# Exploring a minibinder interface with AfaF

The target is AfaF, the Dr hemagglutinin AFA-III operon regulatory protein from Enterobacterales.

Target sequence: MKINKLTLNERKNDILSYFSEINTPFRTSEVAEHLGVSAYQARHYLQCLEKEGKIKRSPVRRGASTLWEISAVTEPSVKTDRIAD

Starting design, a 77-residue minibinder: SSIEDLMDRILDIIDYVSPNMPRRELRLFLRELKRLYRRFRRKVRRSRGSPRERRIYRIVLREAERKIKRLERILAQ

Backbone model:
Amino acid sequence: MKINKLTLNERKNDILSYFSEINTPFRTSEVAEHLGVSAYQARHYLQCLEKEGKIKRSPVRRGASTLWEISAVTEPSVKTDRIAD
Amino acid sequence: SSIEDLMDRILDIIDYVSPNMPRRELRLFLRELKRLYRRFRRKVRRSRGSPRERRIYRIVLREAERKIKRLERILAQ
């Protein structure tokens, strides 16, 4: 059962926590499935996070779904360590 | 693609496409938007979603229809 009673901030933090561990780009529909909400609602949360600088999205292309990535702004990430090498 | 994937792709195009794009690009996105819209409408008709989900789907259908009409007006000039 997906968590469906979370507040806006709780859902945003859930997205950041869960998808940062995956460490790969993800689609809006995957966020929707994780939260138990529609892609319409998931998109709203992702746009808020994007405005806050916490995630970024791929350029829109014909025939392809938007991919999102967590920005490594809030904490040093394993990806940052790889670059430093 | 799933009904949610189609909805997300439609919303991506709606948000991305501006009237200031080159006309050739506007035509290509309009064609894609129409294709996605028809597929999405078909899936919405067959869906068993909750009343809340179905209301969201209808909102997105209307937004897509408005965007399609706007693009058609621009390209007709």
């Amino acid at each position: 059962m997906k968590i469906n009673k979370l507040t806006l901030n709780e859902r945003k933090n859930d997205i950041l926590s869960y998808f940062s561990e995956i460490n790969t780009p993800f689609r809006t529909s995957e966020v929707a499935e994780h939260l138990g909400v529609s892609a319409y609602q998931a998109r709203h949360y992702l746009q808020c996070l994007e405005k806050e600088g916490k995630i970024k999205r791929s350029p829109v292309r014909r025939g392809a779904s938007t991919l999102w990535e967590i920005s490594a702004v809030t904490e040093p990430s394993v990806k940052t360590d790889r670059i430093a090498d | 693609s799933s009904i949610e994937d189609l909805m997300d792709r439609i919303l991506d195009i709606i948000d991305y496409v501006s009237p200031n794009m080159p006309r050739r690009e506007l035509r290509l996105f309009l064609r894609e938007l129409k294709r996605l819209y028809r597929r999405f409408r078909r899936k919405v008709r067959r869906s068993r979603g909750s009343p809340r989900e179905r209301r969201i789907y209808r909102i997105v259908l209307r937004e897509a229809e408005r965007k399609i009409k706007r693009l058609e007006r621009i390209l007709a000039q």

Binder helix 1 supplies most of the interface. Its M7 and L11 rest against target Y40, while its D8, D12 and D15 form salt bridges with target R43. Helix 2 meets a target loop at R62 and G63, and helix 3 also leans on target Y40.

Every structure, gain, loss and neutral result here is a computational estimate, not a measurement. Each candidate is built on and compared with the baseline, the best design so far.

## 1. R9Q and E32F

Binder R9 grazes target G63 and S65, and binder E32 hydrogen-bonds to the G63 backbone. The pair is strongly disfavored by the calculation, and no reliable pose emerges. Phenylalanine cannot keep that hydrogen bond, but either replacement could be responsible.

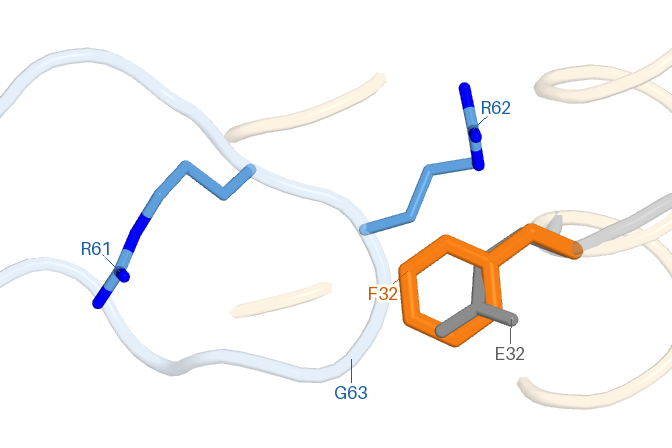
E32F overlaid on the earlier pose near target R61, R62 and G63, with the old side chain gray, the new orange and target residues blue. In every panel, a dashed line is a polar contact in that particular model; the discussion ignores those that don't recur across predictions.

## 2. D12S

Binder D12 pairs with target R43 and hydrogen-bonds to the backbone and side chain of target T66. With serine, the design is predicted to bind much more tightly and becomes the baseline.

S12 keeps both hydrogen bonds and nestles against target S65 and T66. Binder D8 trades its links to the target R43 and T28 side chains for hydrogen bonds to the T28 and S29 backbone and the S29 hydroxyl. Binder L11 loses its backbone bond to R43. A smaller, neutral residue may let helix 1 settle more comfortably.

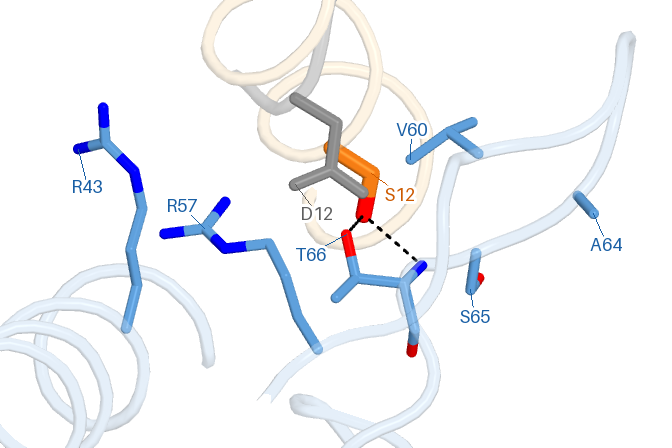
D12S with target R43, S65 and T66.

## 3. L11W

Binder L11 lies against target Y40 and R43. Tryptophan brings a large predicted loss. The model cannot place the binder with confidence, perhaps because the indole is too bulky for this space.

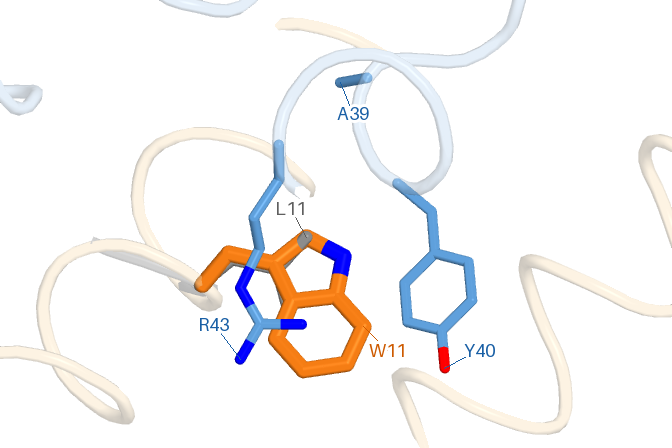
L11W overlaid on the earlier pose beside target Y40 and R43.

## 4. I59Y

In the baseline, I59 on binder helix 3 touches target Y40. The candidate is expected to be a much weaker binder. No dependable pose results, and a second aromatic ring may crowd Y40.

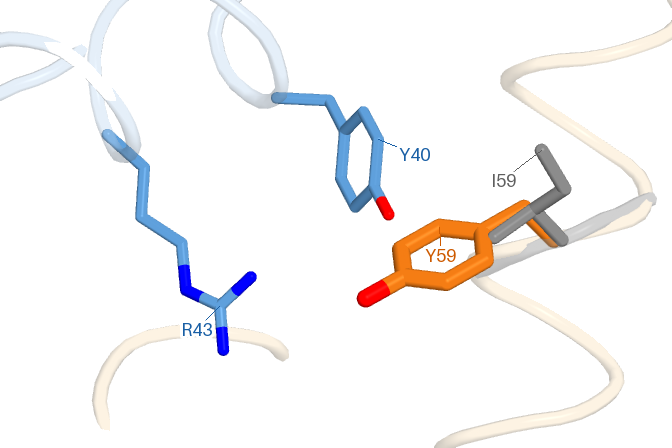
I59Y overlaid on the earlier pose near target Y40 and R43.

## 5. D8Y

Binder D8 hydrogen-bonds to the backbone of target T28 and S29 and to the S29 hydroxyl. With tyrosine, the design is far less likely to bind, by the model, and its placement is uncertain. A large ring probably cannot reproduce the short carboxylate's bonds.

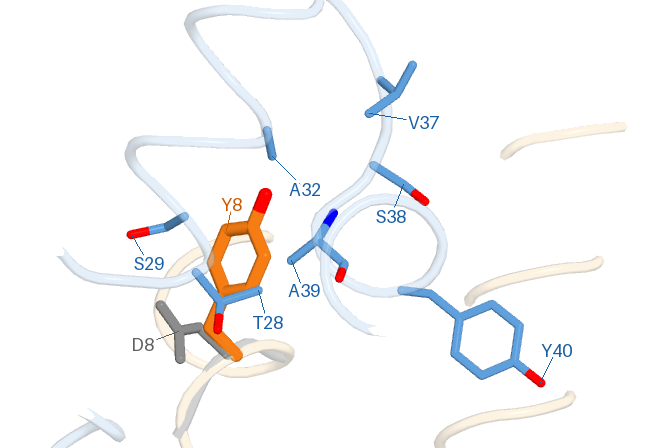
D8Y overlaid on the earlier pose by target T28, S29 and A39.

## 6. Y16F

Binder Y16 rests on target P59 and V60, and the replacement removes only its hydroxyl. The calculation strongly disfavors it and finds no convincing pose. The contacts do not explain this, since phenylalanine could offer similar packing.

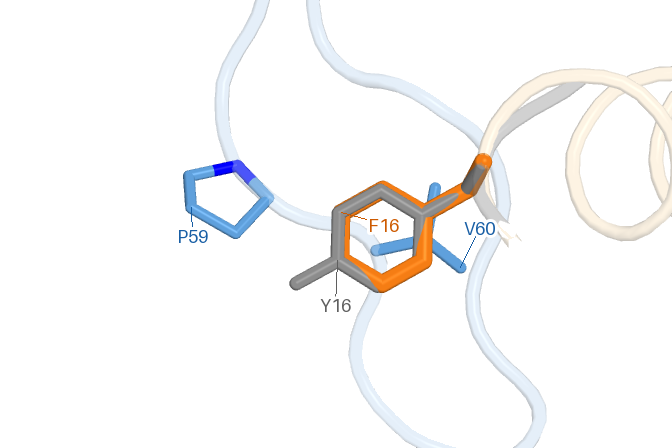
Y16F overlaid on the earlier pose against target P59 and V60.

## 7. D8Q and E63M

Binder D8 bonds to target T28 and S29, while E63 on binder helix 3 has no consistent partner. The predicted loss is large, with no reliable complex. Glutamine's extra length and missing charge may disrupt those bonds, though E63M could also contribute.

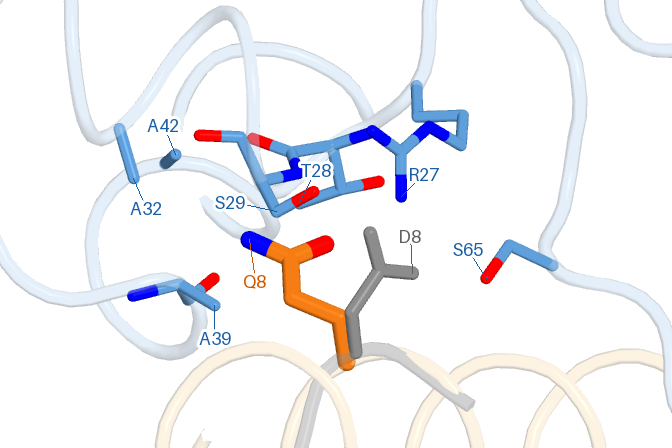
D8Q overlaid on the earlier pose near target T28 and S29.

## 8. E4M and I56H

Binder E4 hydrogen-bonds to the backbone of target A39, and I56 on binder helix 3 touches target Y40. The pair is favored by the calculation and joins D12S in the baseline.

M4 lies across target S29, A32, S38 and A39. H56 hydrogen-bonds to target S38 and contacts S38, Y40 and Q41, while binder F29 regains contact with target R62. Broader packing plausibly explains the gain, but neither replacement can be credited alone.

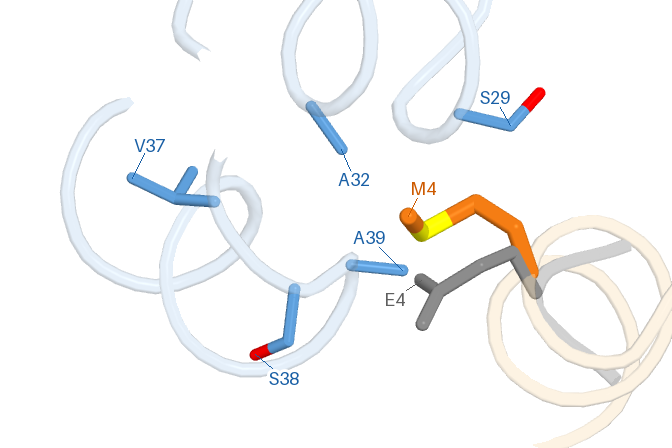
E4M among target S29, A32, S38 and A39.

## 9. H56V and V60W

Binder H56 meets target S38, Y40 and Q41, and binder V60 also touches Y40. This candidate is predicted to bind far more weakly and has no trustworthy pose. Valine cannot hydrogen-bond to S38 as histidine does, and tryptophan may crowd Y40; either could matter.

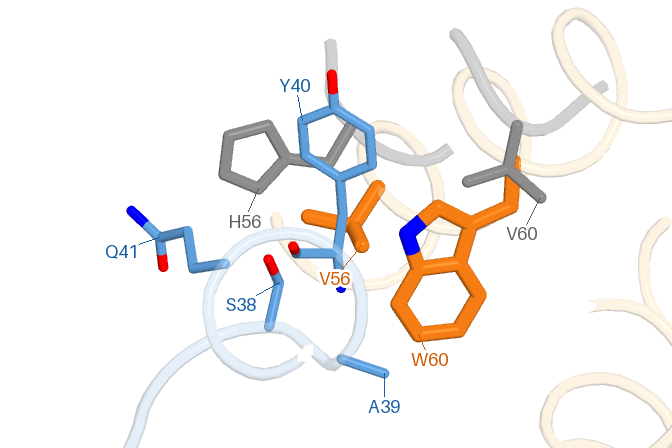
H56V and V60W with target S38, Y40 and Q41.

## 10. D15E

Binder D15 forms a salt bridge with target R43, and glutamate extends the acid by one carbon. The result is a large predicted loss.

E15 bridges both target R43 and R57, and binder S12 gains a hydrogen bond to R43, while binder M4 loses touch with target A32. The longer side chain might shift the helix, but the contacts do not clearly account for so large a penalty.

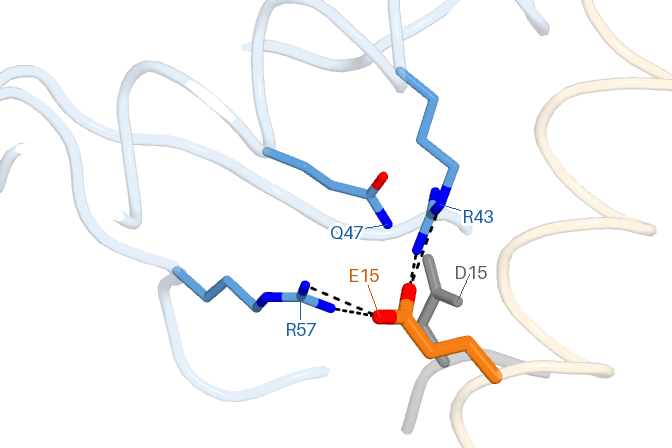
D15E with target R43, Q47 and R57.

## 11. D8E

The same lengthening comes to binder D8, which bonds to target T28 and S29. A much weaker binder is expected, and no secure pose appears. Since the charge is unchanged, reach and geometry seem decisive here.

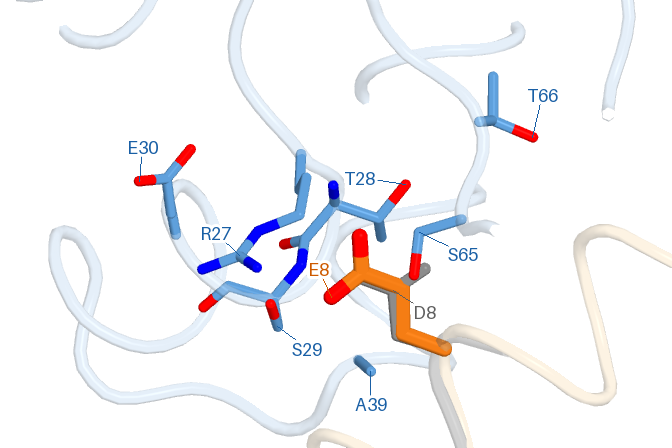
D8E overlaid on the earlier pose beside target T28 and S29.

## 12. D8K and F29H

Binder D8 holds target T28 and S29, while F29 on binder helix 2 leans on target R62. The pair is heavily disfavored by the calculation, leaving the placement unresolved. Lysine's side chain cannot accept hydrogen bonds, a likely cost, although the effect of F29H is not separated.

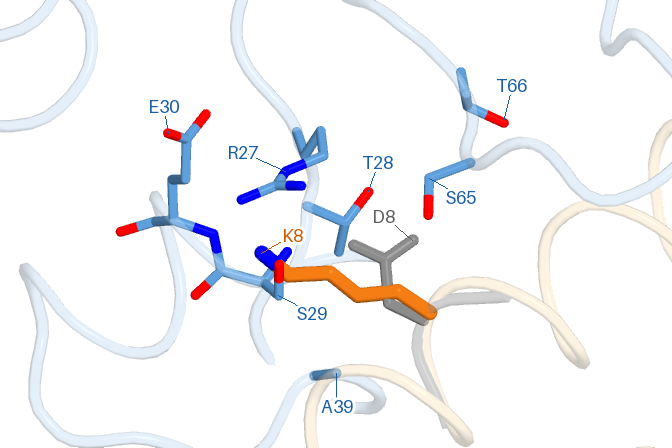
D8K overlaid on the earlier pose near target R27, T28 and S29.

## 13. L11Q and L28D

Binder L11 contacts target Y40 and R43, and L28 on binder helix 2 contacts target R62. By the model, binding becomes far less likely, with no dependable pose. Two polar residues in place of leucines probably sacrifice packing, even though aspartate could in principle pair with arginine.

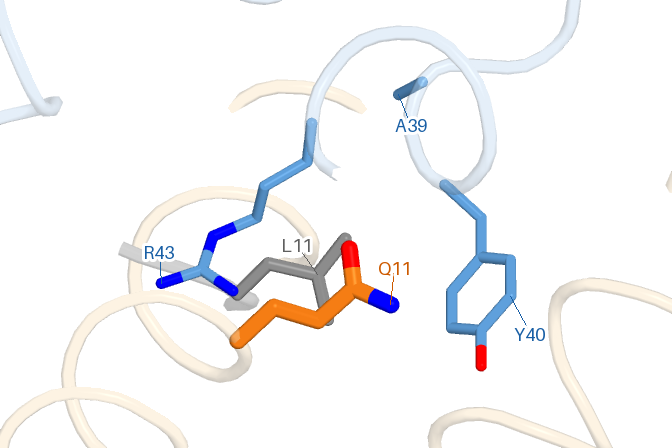
L11Q with target A39, Y40 and R43.

## 14. S12H and Y16I

Binder S12 hydrogen-bonds to target T66, and binder Y16 covers target P59 and V60. The design is predicted to bind much more weakly, and its pose is uncertain. Histidine may be too large beside T66, or isoleucine may substitute poorly for the flat ring.

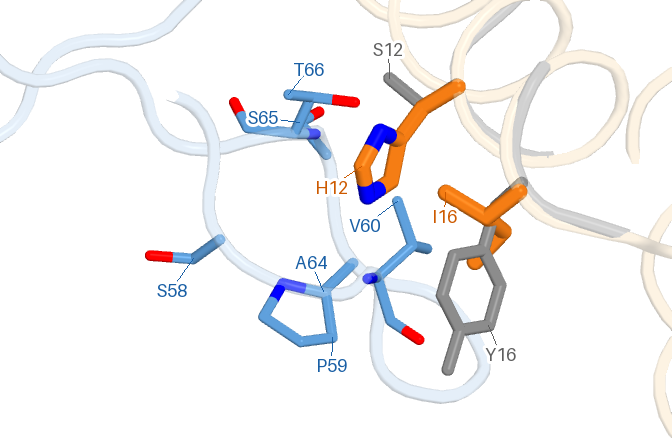
S12H and Y16I overlaid on the earlier pose near target P59, V60, S65 and T66.

## 15. I59L

Binder I59, against target Y40, gives way to its isomer. Predicted binding is about the same, and the baseline keeps isoleucine. L59 still touches Y40, suggesting that an aliphatic group of this size suffices with either branching.

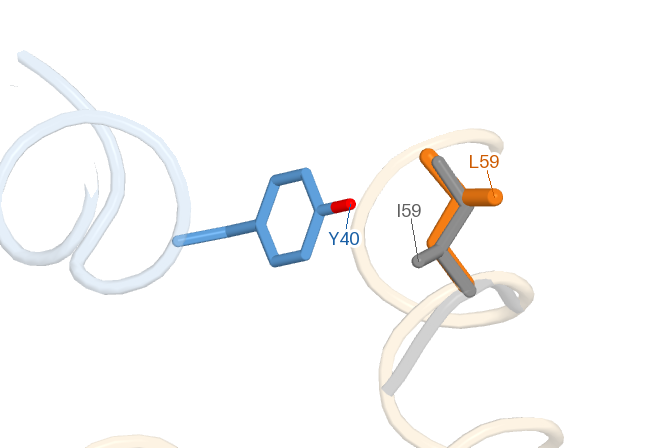
I59L beside target Y40.

## 16. D8N and S12N

Binder D8 bonds to target T28 and S29, and binder S12 to target T66. The two amides bring a large predicted loss and no reliable complex. Position 8 may need its charge, or position 12 may lack room; this pair cannot distinguish the two.

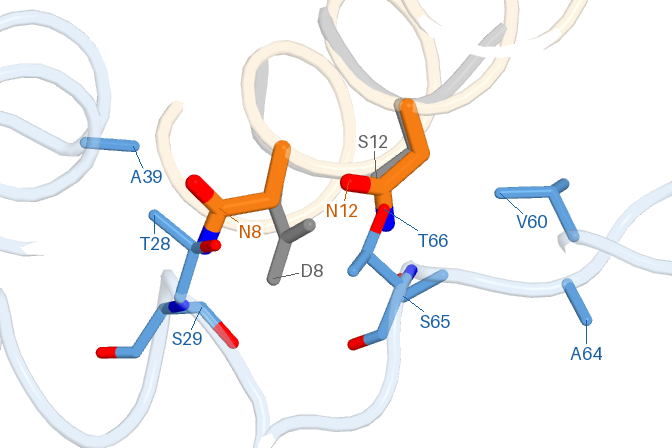
D8N and S12N overlaid on the earlier pose by target T28, S29, S65 and T66.

## 17. K69R and L71I

Neither K69 nor L71, both on binder helix 3, makes lasting contact with the target. The calculation shows essentially no change, and the baseline stays. The new residues also lack steady contacts, which probably explains the neutral result.

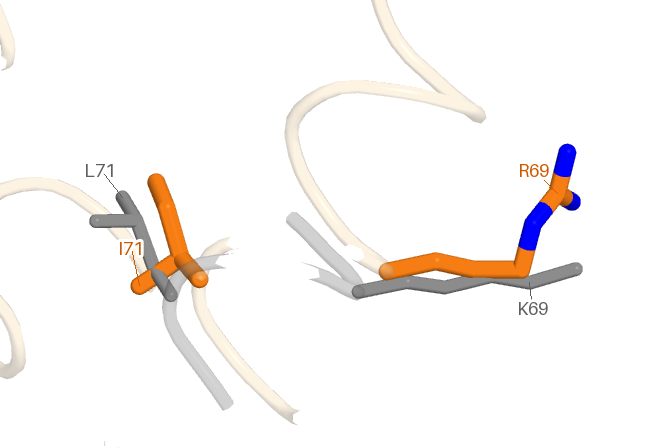
K69R and L71I, with no target residue close enough to draw.

## 18. M4E and E63K

Binder M4 spans target S29, A32, S38 and A39, and in this baseline binder E63 forms a salt bridge with target R43. The candidate is expected to be a far weaker binder and lacks a convincing pose. Earlier designs dock with E4, so repulsion between K63 and R43 is a plausible cause, though lost methionine packing may contribute.

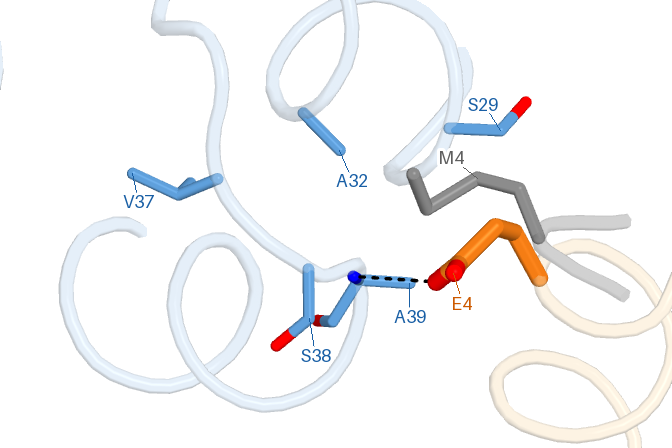
M4E among target S29, A32, S38 and A39.

## 19. R9S

Binder R9 only brushes target G63 and S65. Serine is strongly disfavored by the calculation. S9 hydrogen-bonds to the backbone of target A64 and S65, but binder F29 loses its packing against target R62, as does binder H56 against target S38. The new bonds may come at the expense of fit elsewhere.

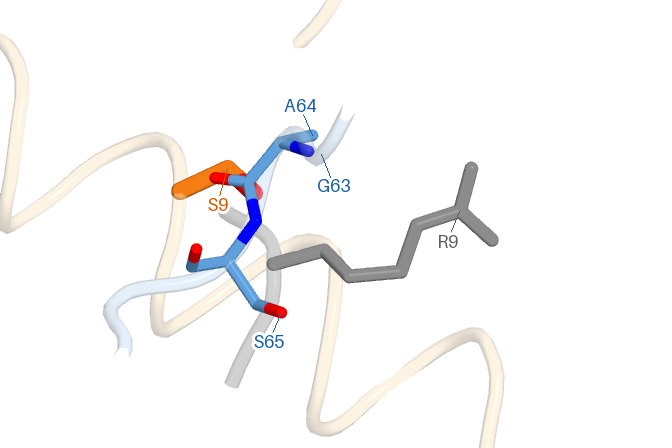
R9S with target G63, A64 and S65.

## The resulting design and what AfaF wants

The best design is candidate 8, carrying E4M, D12S and I56H. It is predicted to bind far more tightly than the start, with a confidently modelled interface.

Final sequence: SSIMDLMDRILSIIDYVSPNMPRRELRLFLRELKRLYRRFRRKVRRSRGSPRERRHYRIVLREAERKIKRLERILAQ

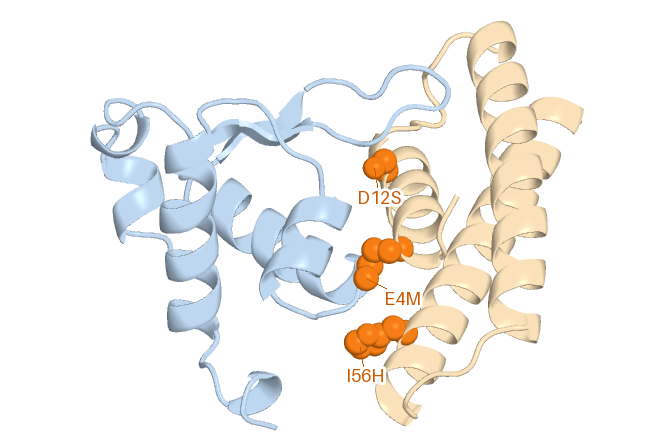
The final complex, with the target pale blue, the binder pale orange and side chains that differ from the start as orange spheres.

The predictions favor short polar side chains along binder helix 1: aspartate at 8 for target T28 and S29, serine at 12 for target T66, and aspartate at 15 for target R43. They also favor keeping binder R9, and tyrosine at 16 against target P59 and V60.

Around target Y40, the preferred design uses moderately sized nonpolar residues: binder M7, L11, V60 and isoleucine or leucine at 59. Binder M4 and H56, favored as a pair, extend the interface around target S38. Binder L28 and F29 cover target R62, and binder E63 pairs with target R43, although none of these three is tested alone.

The calculations argue against large aromatics at binder positions 8, 11 and 59, and against longer acids at 8 and 15. An added salt bridge or hydrogen bond does not ensure a predicted gain, particularly when packing is lost elsewhere.